User: The target is a ubiquitin-like domain-containing protein from an unclassified Buttiauxella, possibly a single domain of it.

Target sequence: MQINFVDENDSEFSLDVESADTILNVKSRIADNTGVSIDRIRLVYNGKVLDEGLTLGVYNIADGATINIV

Starting nanobody sequence: QVQLVESGGGLAKPGGSLRLSCVATGTLFNIFFMGWYRQAPGKDRELVAEIDLFGKTYYADSVKGRFTISRDDAKNAVYLQMSDLKSEDTAVYYCNISTLIERGGRYGAADYWGQGTRVTVSS

Predicted starting complex, target first:
Amino acid sequence: MQINFVDENDSEFSLDVESADTILNVKSRIADNTGVSIDRIRLVYNGKVLDEGLTLGVYNIADGATINIV
Amino acid sequence: QVQLVESGGGLAKPGGSLRLSCVATGTLFNIFFMGWYRQAPGKDRELVAEIDLFGKTYYADSVKGRFTISRDDAKNAVYLQMSDLKSEDTAVYYCNISTLIERGGRYGAADYWGQGTRVTVSS
Repeated sequence: MQINFVDENDSEFSLDVESADTILNVKSRIADNTGVSIDRIRLVYNGKVLDEGLTLGVYNIADGATINIV
Repeated sequence: QVQLVESGGGLAKPGGSLRLSCVATGTLFNIFFMGWYRQAPGKDRELVAEIDLFGKTYYADSVKGRFTISRDDAKNAVYLQMSDLKSEDTAVYYCNISTLIERGGRYGAADYWGQGTRVTVSS
């Protein structure tokens, strides 16, 4: 599924991910794409800060969703 | 009115220890991380340590193994235990608390800062 990411500067990009991917896996791919240290990446969806130990599926994040990088 | 009150700064000898404390006065909602920054004279403010709402910590390489951050959510407080202090740790230390806010259907941070507490490590 394709998920959109937007940072505080309105820079946007997408990743093709699976519901079984952990938030940590997603952060790793964002770090590779942006050059930002994985320890500095914070993800927010639907008003919640995403716990890196959980999966996209646990948060019910579906195709076409937008996740904020804070 | 929200204010961050730092304490615990002062003069230390090399190899010594200090404990910085920061407590929010007033009510804060949706706190998602707390941290410490420092600024030495003539330098930019730099991140020293931070701790997120899940308890995950980050430390600058220059302080790893010497400094420990912790938080007490019941008190809206954040602490920095500094050990094995060095002259290069001399700076004004600033407490930071970030809250999650919504901006036009997107999410960002609203930051609160303390006035700073001076740490001097004299050789």

Every structure and binding outcome here comes from prediction, and nothing is measured.

The first design is F54E. In the binder's CDR2, Phe54 rests against the target's Val49, Leu50 and Asp51. Should this substitution be avoided?

Reply: Yes, predicted binding drops, and the starting nanobody remains the incumbent, the best design so far. The variant has no reliable placement on the target. Glutamate probably gives up nonpolar packing while bringing a negative charge near the target's Asp51.

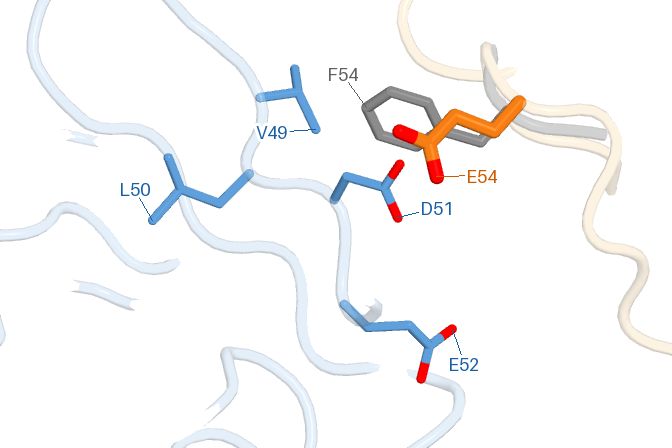
F54E laid onto the earlier design's pose, with the old side chain gray, the new one orange, and target Val49, Leu50, Asp51 and Glu52 blue. In every panel, a dashed line is a polar contact in that particular model; some don't hold up in repeat predictions, and the text doesn't count them.

User: F54M puts methionine in place of the same ring. Does it bring about stronger binding than the incumbent's?

Reply: No, modelled binding weakens, and the pose is uncertain. Methionine is nonpolar too, so this stretch of the target may need the broad, rigid face of a ring.

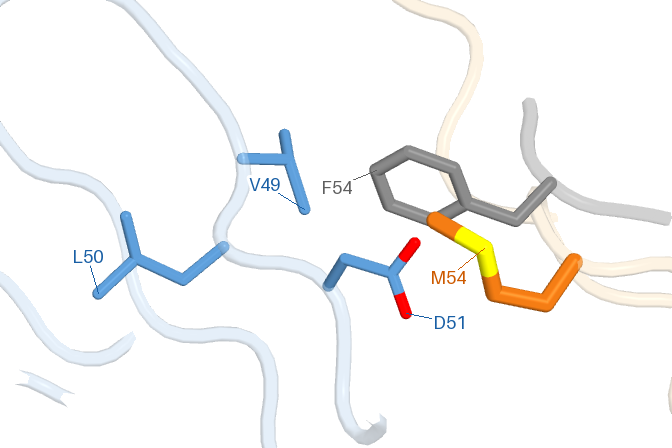
F54M with target Val49, Leu50 and Asp51.

User: Where does F54D, with aspartate at that position, land relative to the incumbent?

Reply: Below it in predicted binding, with no dependable pose. A short acid is unlikely to cover the target's Val49 and may repel Asp51. The binder keeps Phe54.

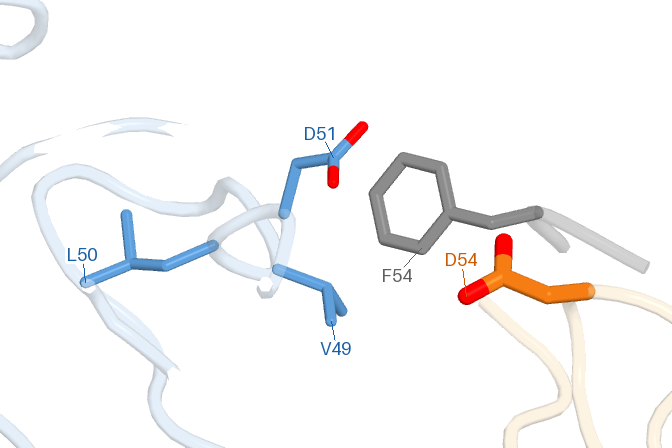
F54D with target Val49, Leu50 and Asp51.

User: Y58R replaces the CDR2 tyrosine that lies against the target's Asp39. What is its impact on binding strength?

Reply: Predicted strength is about the same, so the incumbent stays. Arg58 still touches the target's Asp39 but sits near its positively charged Arg42, and the binder's Glu50 loses its salt bridge to target Arg40. Any attraction to the acid may be offset by these costs.

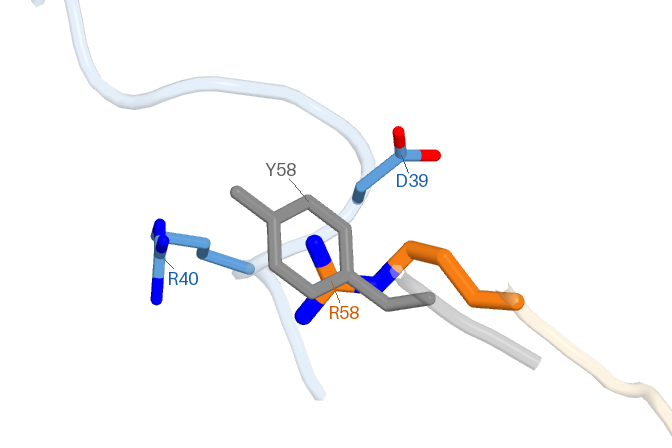
Y58R with target Asp39 and Arg40.

User: L100W/Y107N changes CDR3. Leu100 touches the target's Val44, while Tyr107 lies against Val44, Gly47 and Asn68 and hydrogen bonds to the Gly47 backbone. Is this version a better binder than the incumbent?

Reply: No, it is predicted to be poorer, and no clear binding arrangement emerges. Tryptophan may crowd the target's Val44, or asparagine may supply too little packing, but the effects cannot be separated.

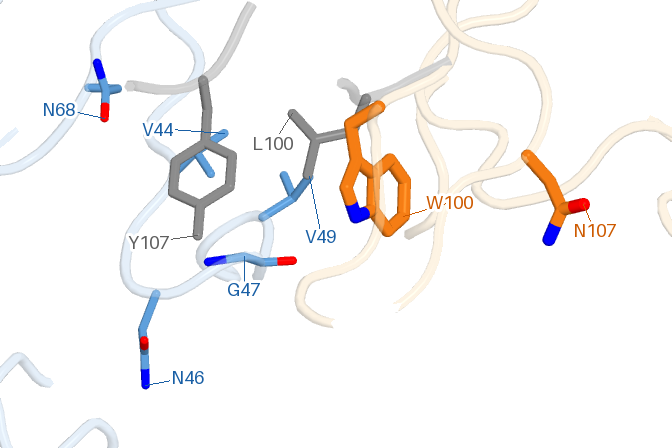
L100W/Y107N laid onto the earlier design's pose, with target Val44, Asn46, Gly47, Val49 and Asn68.

User: K56V/A109V replaces CDR2's Lys56, which forms a salt bridge with the target's Glu52, and CDR3's Ala109, whose backbone hydrogen bonds to the target's Glu8. What's the effect on binding?

Reply: Negative, by prediction. The variant cannot be placed with confidence. Valine at 56 cannot form the salt bridge, and a branched side chain at 109 could disturb the loop, so either substitution might be responsible.

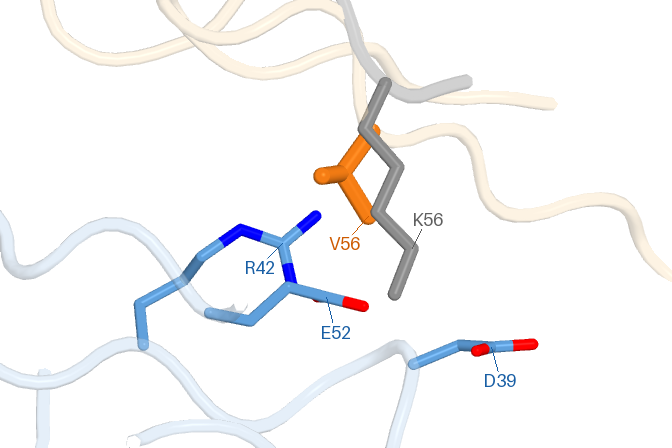
K56V with target Asp39, Arg42 and Glu52.

User: Gly108 in CDR3 only grazes the target's Glu8 and Val70. Should G108W be avoided?

Reply: No, it boosts predicted binding, and this design becomes the incumbent. Trp108 lies against the target's Glu8 and hydrogen bonds to its backbone, while the binder's Arg106 gains a hydrogen bond to the backbone of target Asp7. The indole probably helps by offering both a broad surface and a hydrogen bond donor where glycine has no side chain.

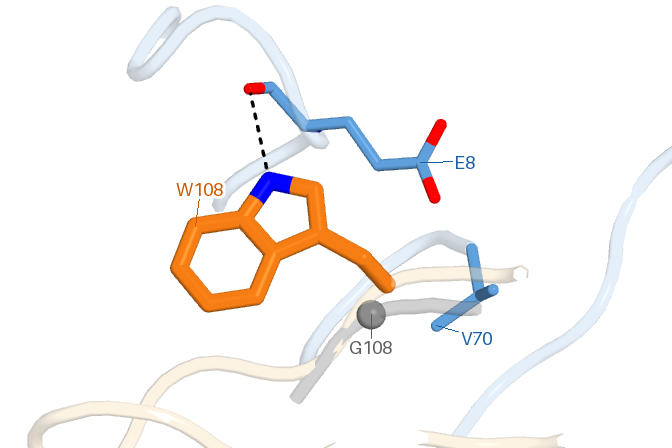
G108W with target Glu8 and Val70.

User: F32D/Y58N replaces CDR1's Phe32, which contacts the target's Arg42, Val49 and Val70, along with Tyr58, next to the target's Asp39. Does it bind more strongly than the incumbent?

Reply: No, computed binding weakens. Asp32 forms a salt bridge with the target's Arg42 but leaves the valines, and Asn58 hardly reaches Asp39. The binder also loses Glu50's bridge to Arg42, Leu100's packing against Val44 and Arg106's hydrogen bond to Asp7. Asp32 may compete with Glu50 for the same arginine, though neither substitution can be blamed alone.

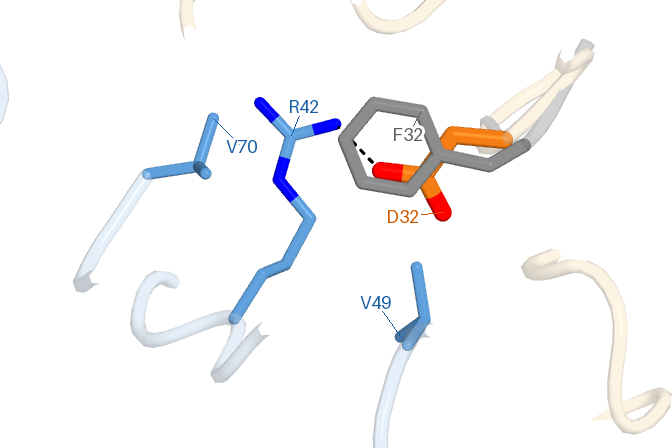
F32D with target Arg42, Val49 and Val70.

User: Phe33 in CDR1 leans on the target's Arg42. Where does F33W land relative to the incumbent?

Reply: On par in predicted binding, so it is not adopted here. Trp33 keeps the contact with the target's Arg42, while the binder's Leu100 loses touch with target Val70. Either aromatic ring seems able to lie against the arginine.

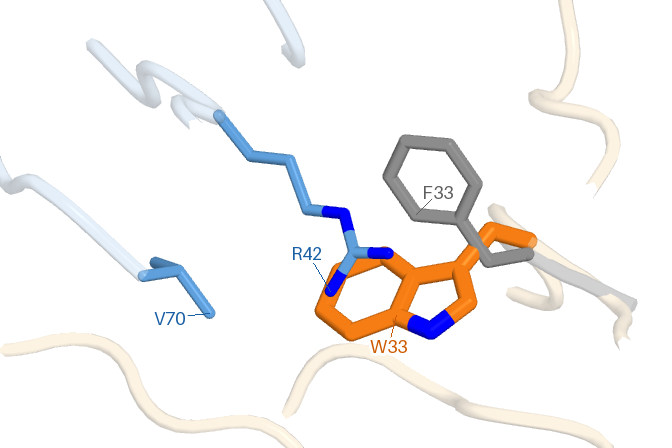
F33W with target Arg42 and Val70.

User: Y107S removes the CDR3 ring that meets the target's Val44, Gly47 and Asn68. Tyr107 also hydrogen bonds to the Gly47 backbone and, through its own backbone, to Asn68. Identify the impact on binding strength.

Reply: Modelled strength is essentially unaffected, and the incumbent keeps Tyr107. Ser107 loses the target's Gly47 but still touches Val44 and Asn68 and retains the backbone bond to Asn68. The binder's Glu102 now contacts Gly47, which may make up for the missing ring.

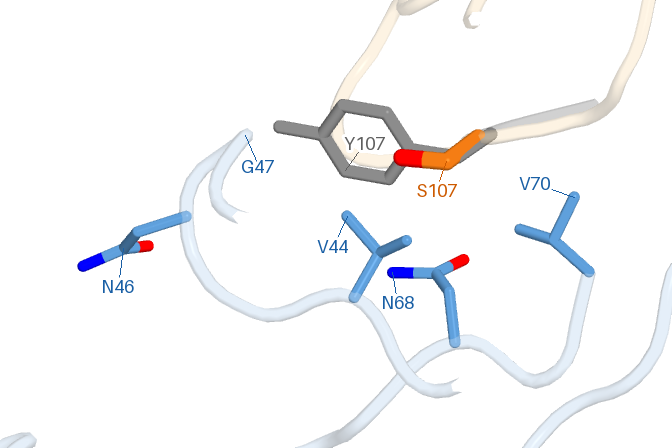
Y107S with target Val44, Asn46, Gly47, Asn68 and Val70.

User: E50D/Y107L replaces that same tyrosine and shortens CDR2's Glu50, which forms salt bridges with the target's Arg40 and Arg42. Is this a better binder than the incumbent?

Reply: No, it is predicted to be far poorer, with no trustworthy pose. Aspartate may reach the arginines less easily, and leucine may fit poorly where tyrosine and serine are both accepted. This design does not show how much each contributes.

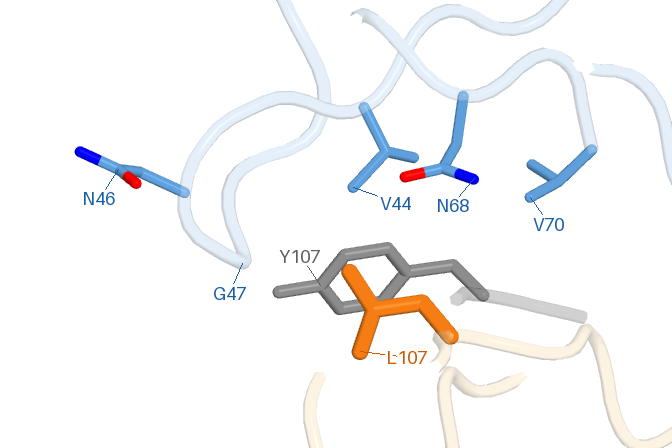
Y107L with target Val44, Asn46, Gly47, Asn68 and Val70.

User: Ser98 in CDR3 makes no consistent contact with the target. What's the effect of S98D on binding?

Reply: Negative, in the prediction. No settled pose emerges, and the contacts don't explain the loss. Possibly a larger, charged group is hard to accommodate there.

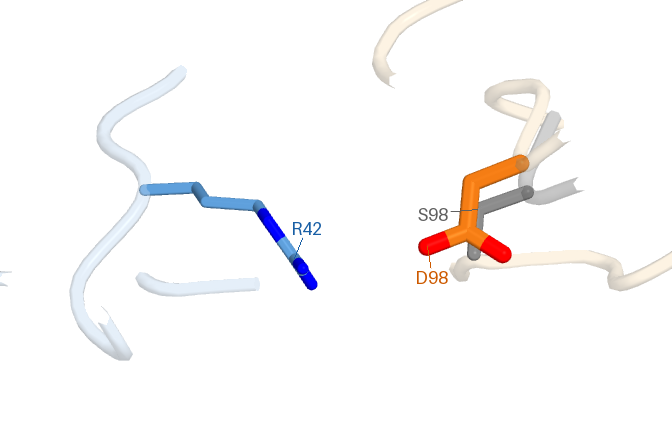
S98D with target Arg42.

User: In CDR2, Leu53 touches the target's Val49 and Tyr58 touches its Asp39. Should L53I/Y58V be avoided?

Reply: No, expected binding improves, and both substitutions join G108W in the incumbent. Ile53 still meets the target's Val49, and Val58 still meets Asp39, so the contacts offer no explanation. These stiffer, beta-branched side chains might steady CDR2, but neither can take the credit alone.

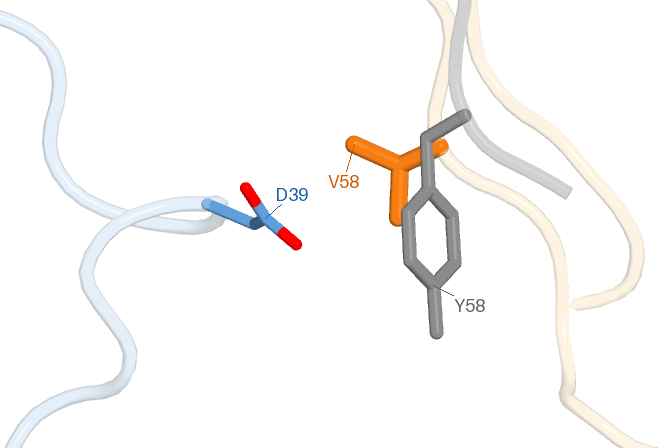
Y58V with target Asp39.

User: F32W enlarges the CDR1 ring that sits against the target's Arg42, Val49 and Val70. Does it give stronger binding than the incumbent's?

Reply: No, predicted binding weakens. Trp32 keeps those partners and also reaches the target's Val44, but the binder's Tyr107 loses its backbone hydrogen bond to target Asn68. The added bulk may nudge CDR3 out of position.

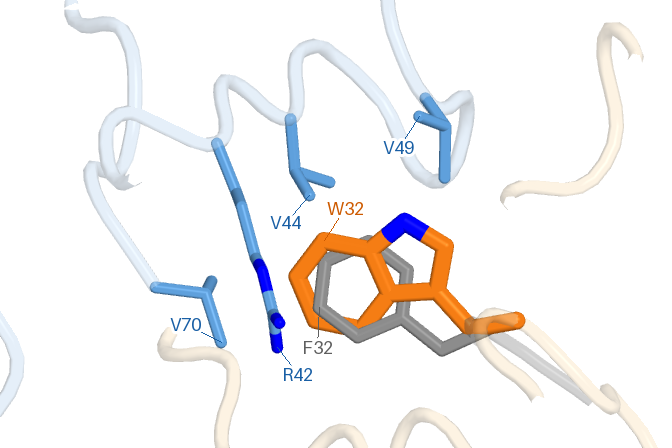
F32W with target Arg42, Val44, Val49 and Val70.

User: F32K puts lysine in place of that same phenylalanine. Where does it land relative to the incumbent?

Reply: Above it in computed binding, making this the new incumbent. Lys32 touches only the target's Val49, which the binder's Phe33 now reaches too. Meanwhile the binder's Ile53 leaves Val49, and its Lys56 loses a salt bridge to target Asp39. The contacts do not clearly explain the gain. Perhaps lysine's slender chain retains nonpolar contact that aspartate cannot, while leaving its neighbour more room than an aromatic ring does.

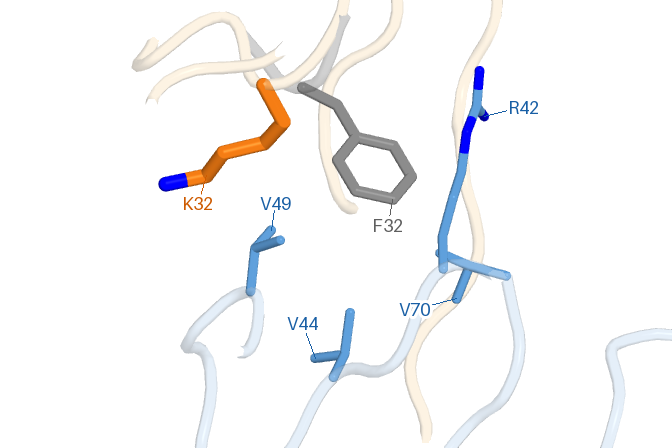
F32K with target Arg42, Val44, Val49 and Val70.

User: The binder's Phe33 now rests on the target's Arg42 and Val49. What impact does F33A have on binding strength?

Reply: Predicted strength falls sharply. Ala33 scarcely reaches the target's Arg42, and the binder's Lys32 shifts from target Val49 to Val70, close to the like charge of Arg42. The ring probably supplies important packing and may also keep those positive charges apart.

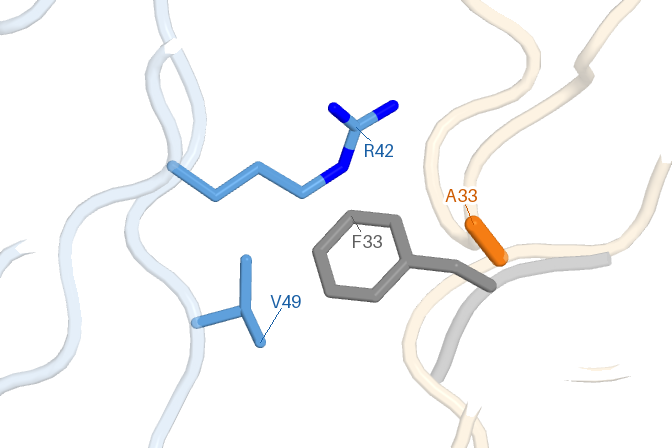
F33A with target Arg42 and Val49.

User: In the incumbent, CDR3's Ser98 just brushes the target's Arg42. Is the S98I version a better binder?

Reply: No, it is expected to be much poorer, and its placement on the target is unresolved. Since both an acid and a nonpolar side chain fare worse than serine, limited space is a plausible reason.

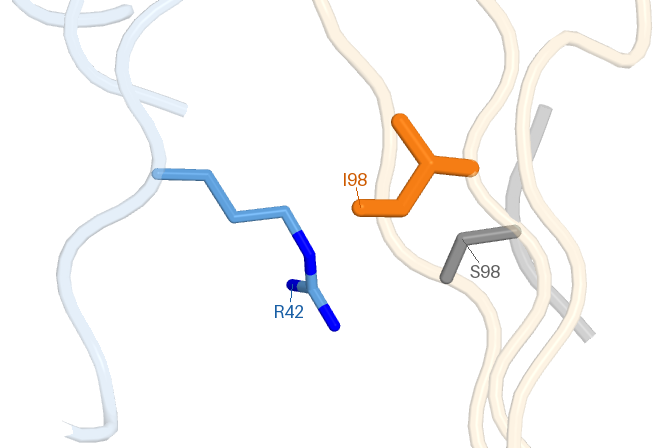
S98I with target Arg42.

User: E50D, on its own, shortens the binder's acid that pairs with the target's Arg40 and Arg42. What's the effect on binding?

Reply: Negative, as modelled. Asp50 keeps those salt bridges and the binder's Lys56 regains its bridge to target Asp39, so the contacts don't account for the drop. Glutamate's extra length may allow a more relaxed pairing, and Glu50 stays.

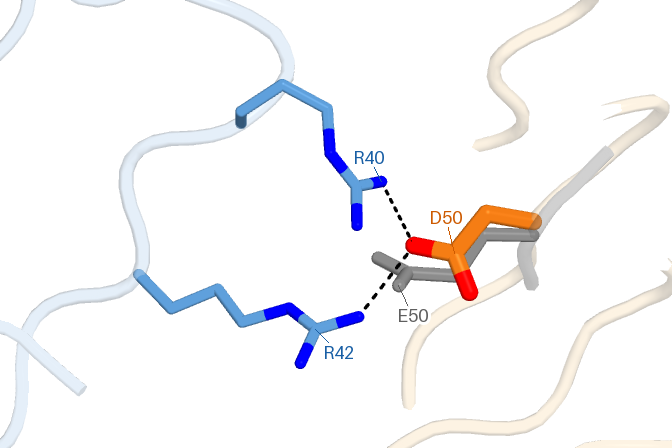
E50D with target Arg40 and Arg42.

User: F33W now enlarges the binder's ring next to Lys32, where Phe33 touches the target's Arg42 and Val49. Should it be avoided?

Reply: No, it raises predicted binding, and this design becomes the incumbent. Trp33 holds on to the target's Arg42 and Val49 and extends to Val70. The same substitution is neutral in the earlier design with Phe32, so lysine may free space for the larger ring, although L53I/Y58V also distinguishes the two backgrounds.

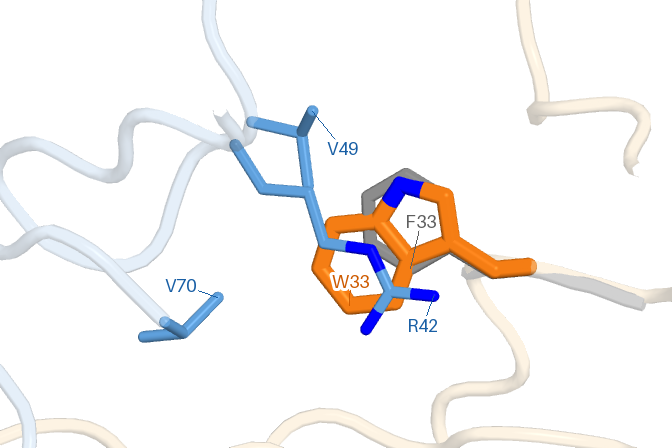
F33W with target Arg42, Val49 and Val70.

User: Which design is best overall, and what does this target want from a binder?

Reply: The best carries F32K/F33W/L53I/Y58V/G108W. It is predicted to bind far better than the starting nanobody, with a confidently modelled interface.

Its sequence: QVQLVESGGGLAKPGGSLRLSCVATGTLFNIKWMGWYRQAPGKDRELVAEIDIFGKTVYADSVKGRFTISRDDAKNAVYLQMSDLKSEDTAVYYCNISTLIERGGRYWAADYWGQGTRVTVSS

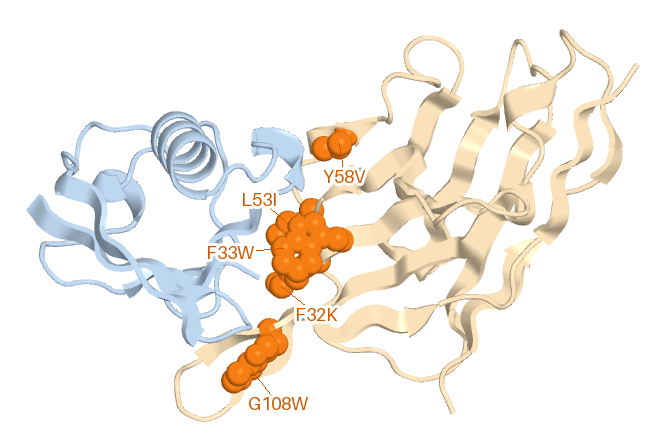
The whole final complex, with the target pale blue, the binder pale orange and the side chains that differ from the start as orange spheres.

The predictions favor aromatic rings around the target's Val49. Binder position 33 does best with tryptophan spanning target Arg42, Val49 and Val70, alongside a slender lysine at 32. Position 54 prefers phenylalanine against target Val49, Leu50 and Asp51.

They also favor matching charges, with the binder's Glu50 pairing with target Arg40 and Arg42, Lys56 with Glu52, and Arg106 with Asp10. The framework's Tyr37 and Leu47 add contacts to target Arg40. In CDR3, tryptophan at 108 and the backbone of Ala109 engage the target's Glu8, while Leu100 covers its Val44 and Val70. Binder position 107 accepts tyrosine or serine, both preserving the backbone bond to target Asn68. Ile53 and Val58 are favored as a pair.

In the binder, the predictions argue against acids or methionine at 54, alanine at 33, tryptophan at 32, a shorter acid at 50, and enlarging Ser98 to aspartate or isoleucine. They also disfavor L100W/Y107N, K56V/A109V, F32D/Y58N and E50D/Y107L as combinations.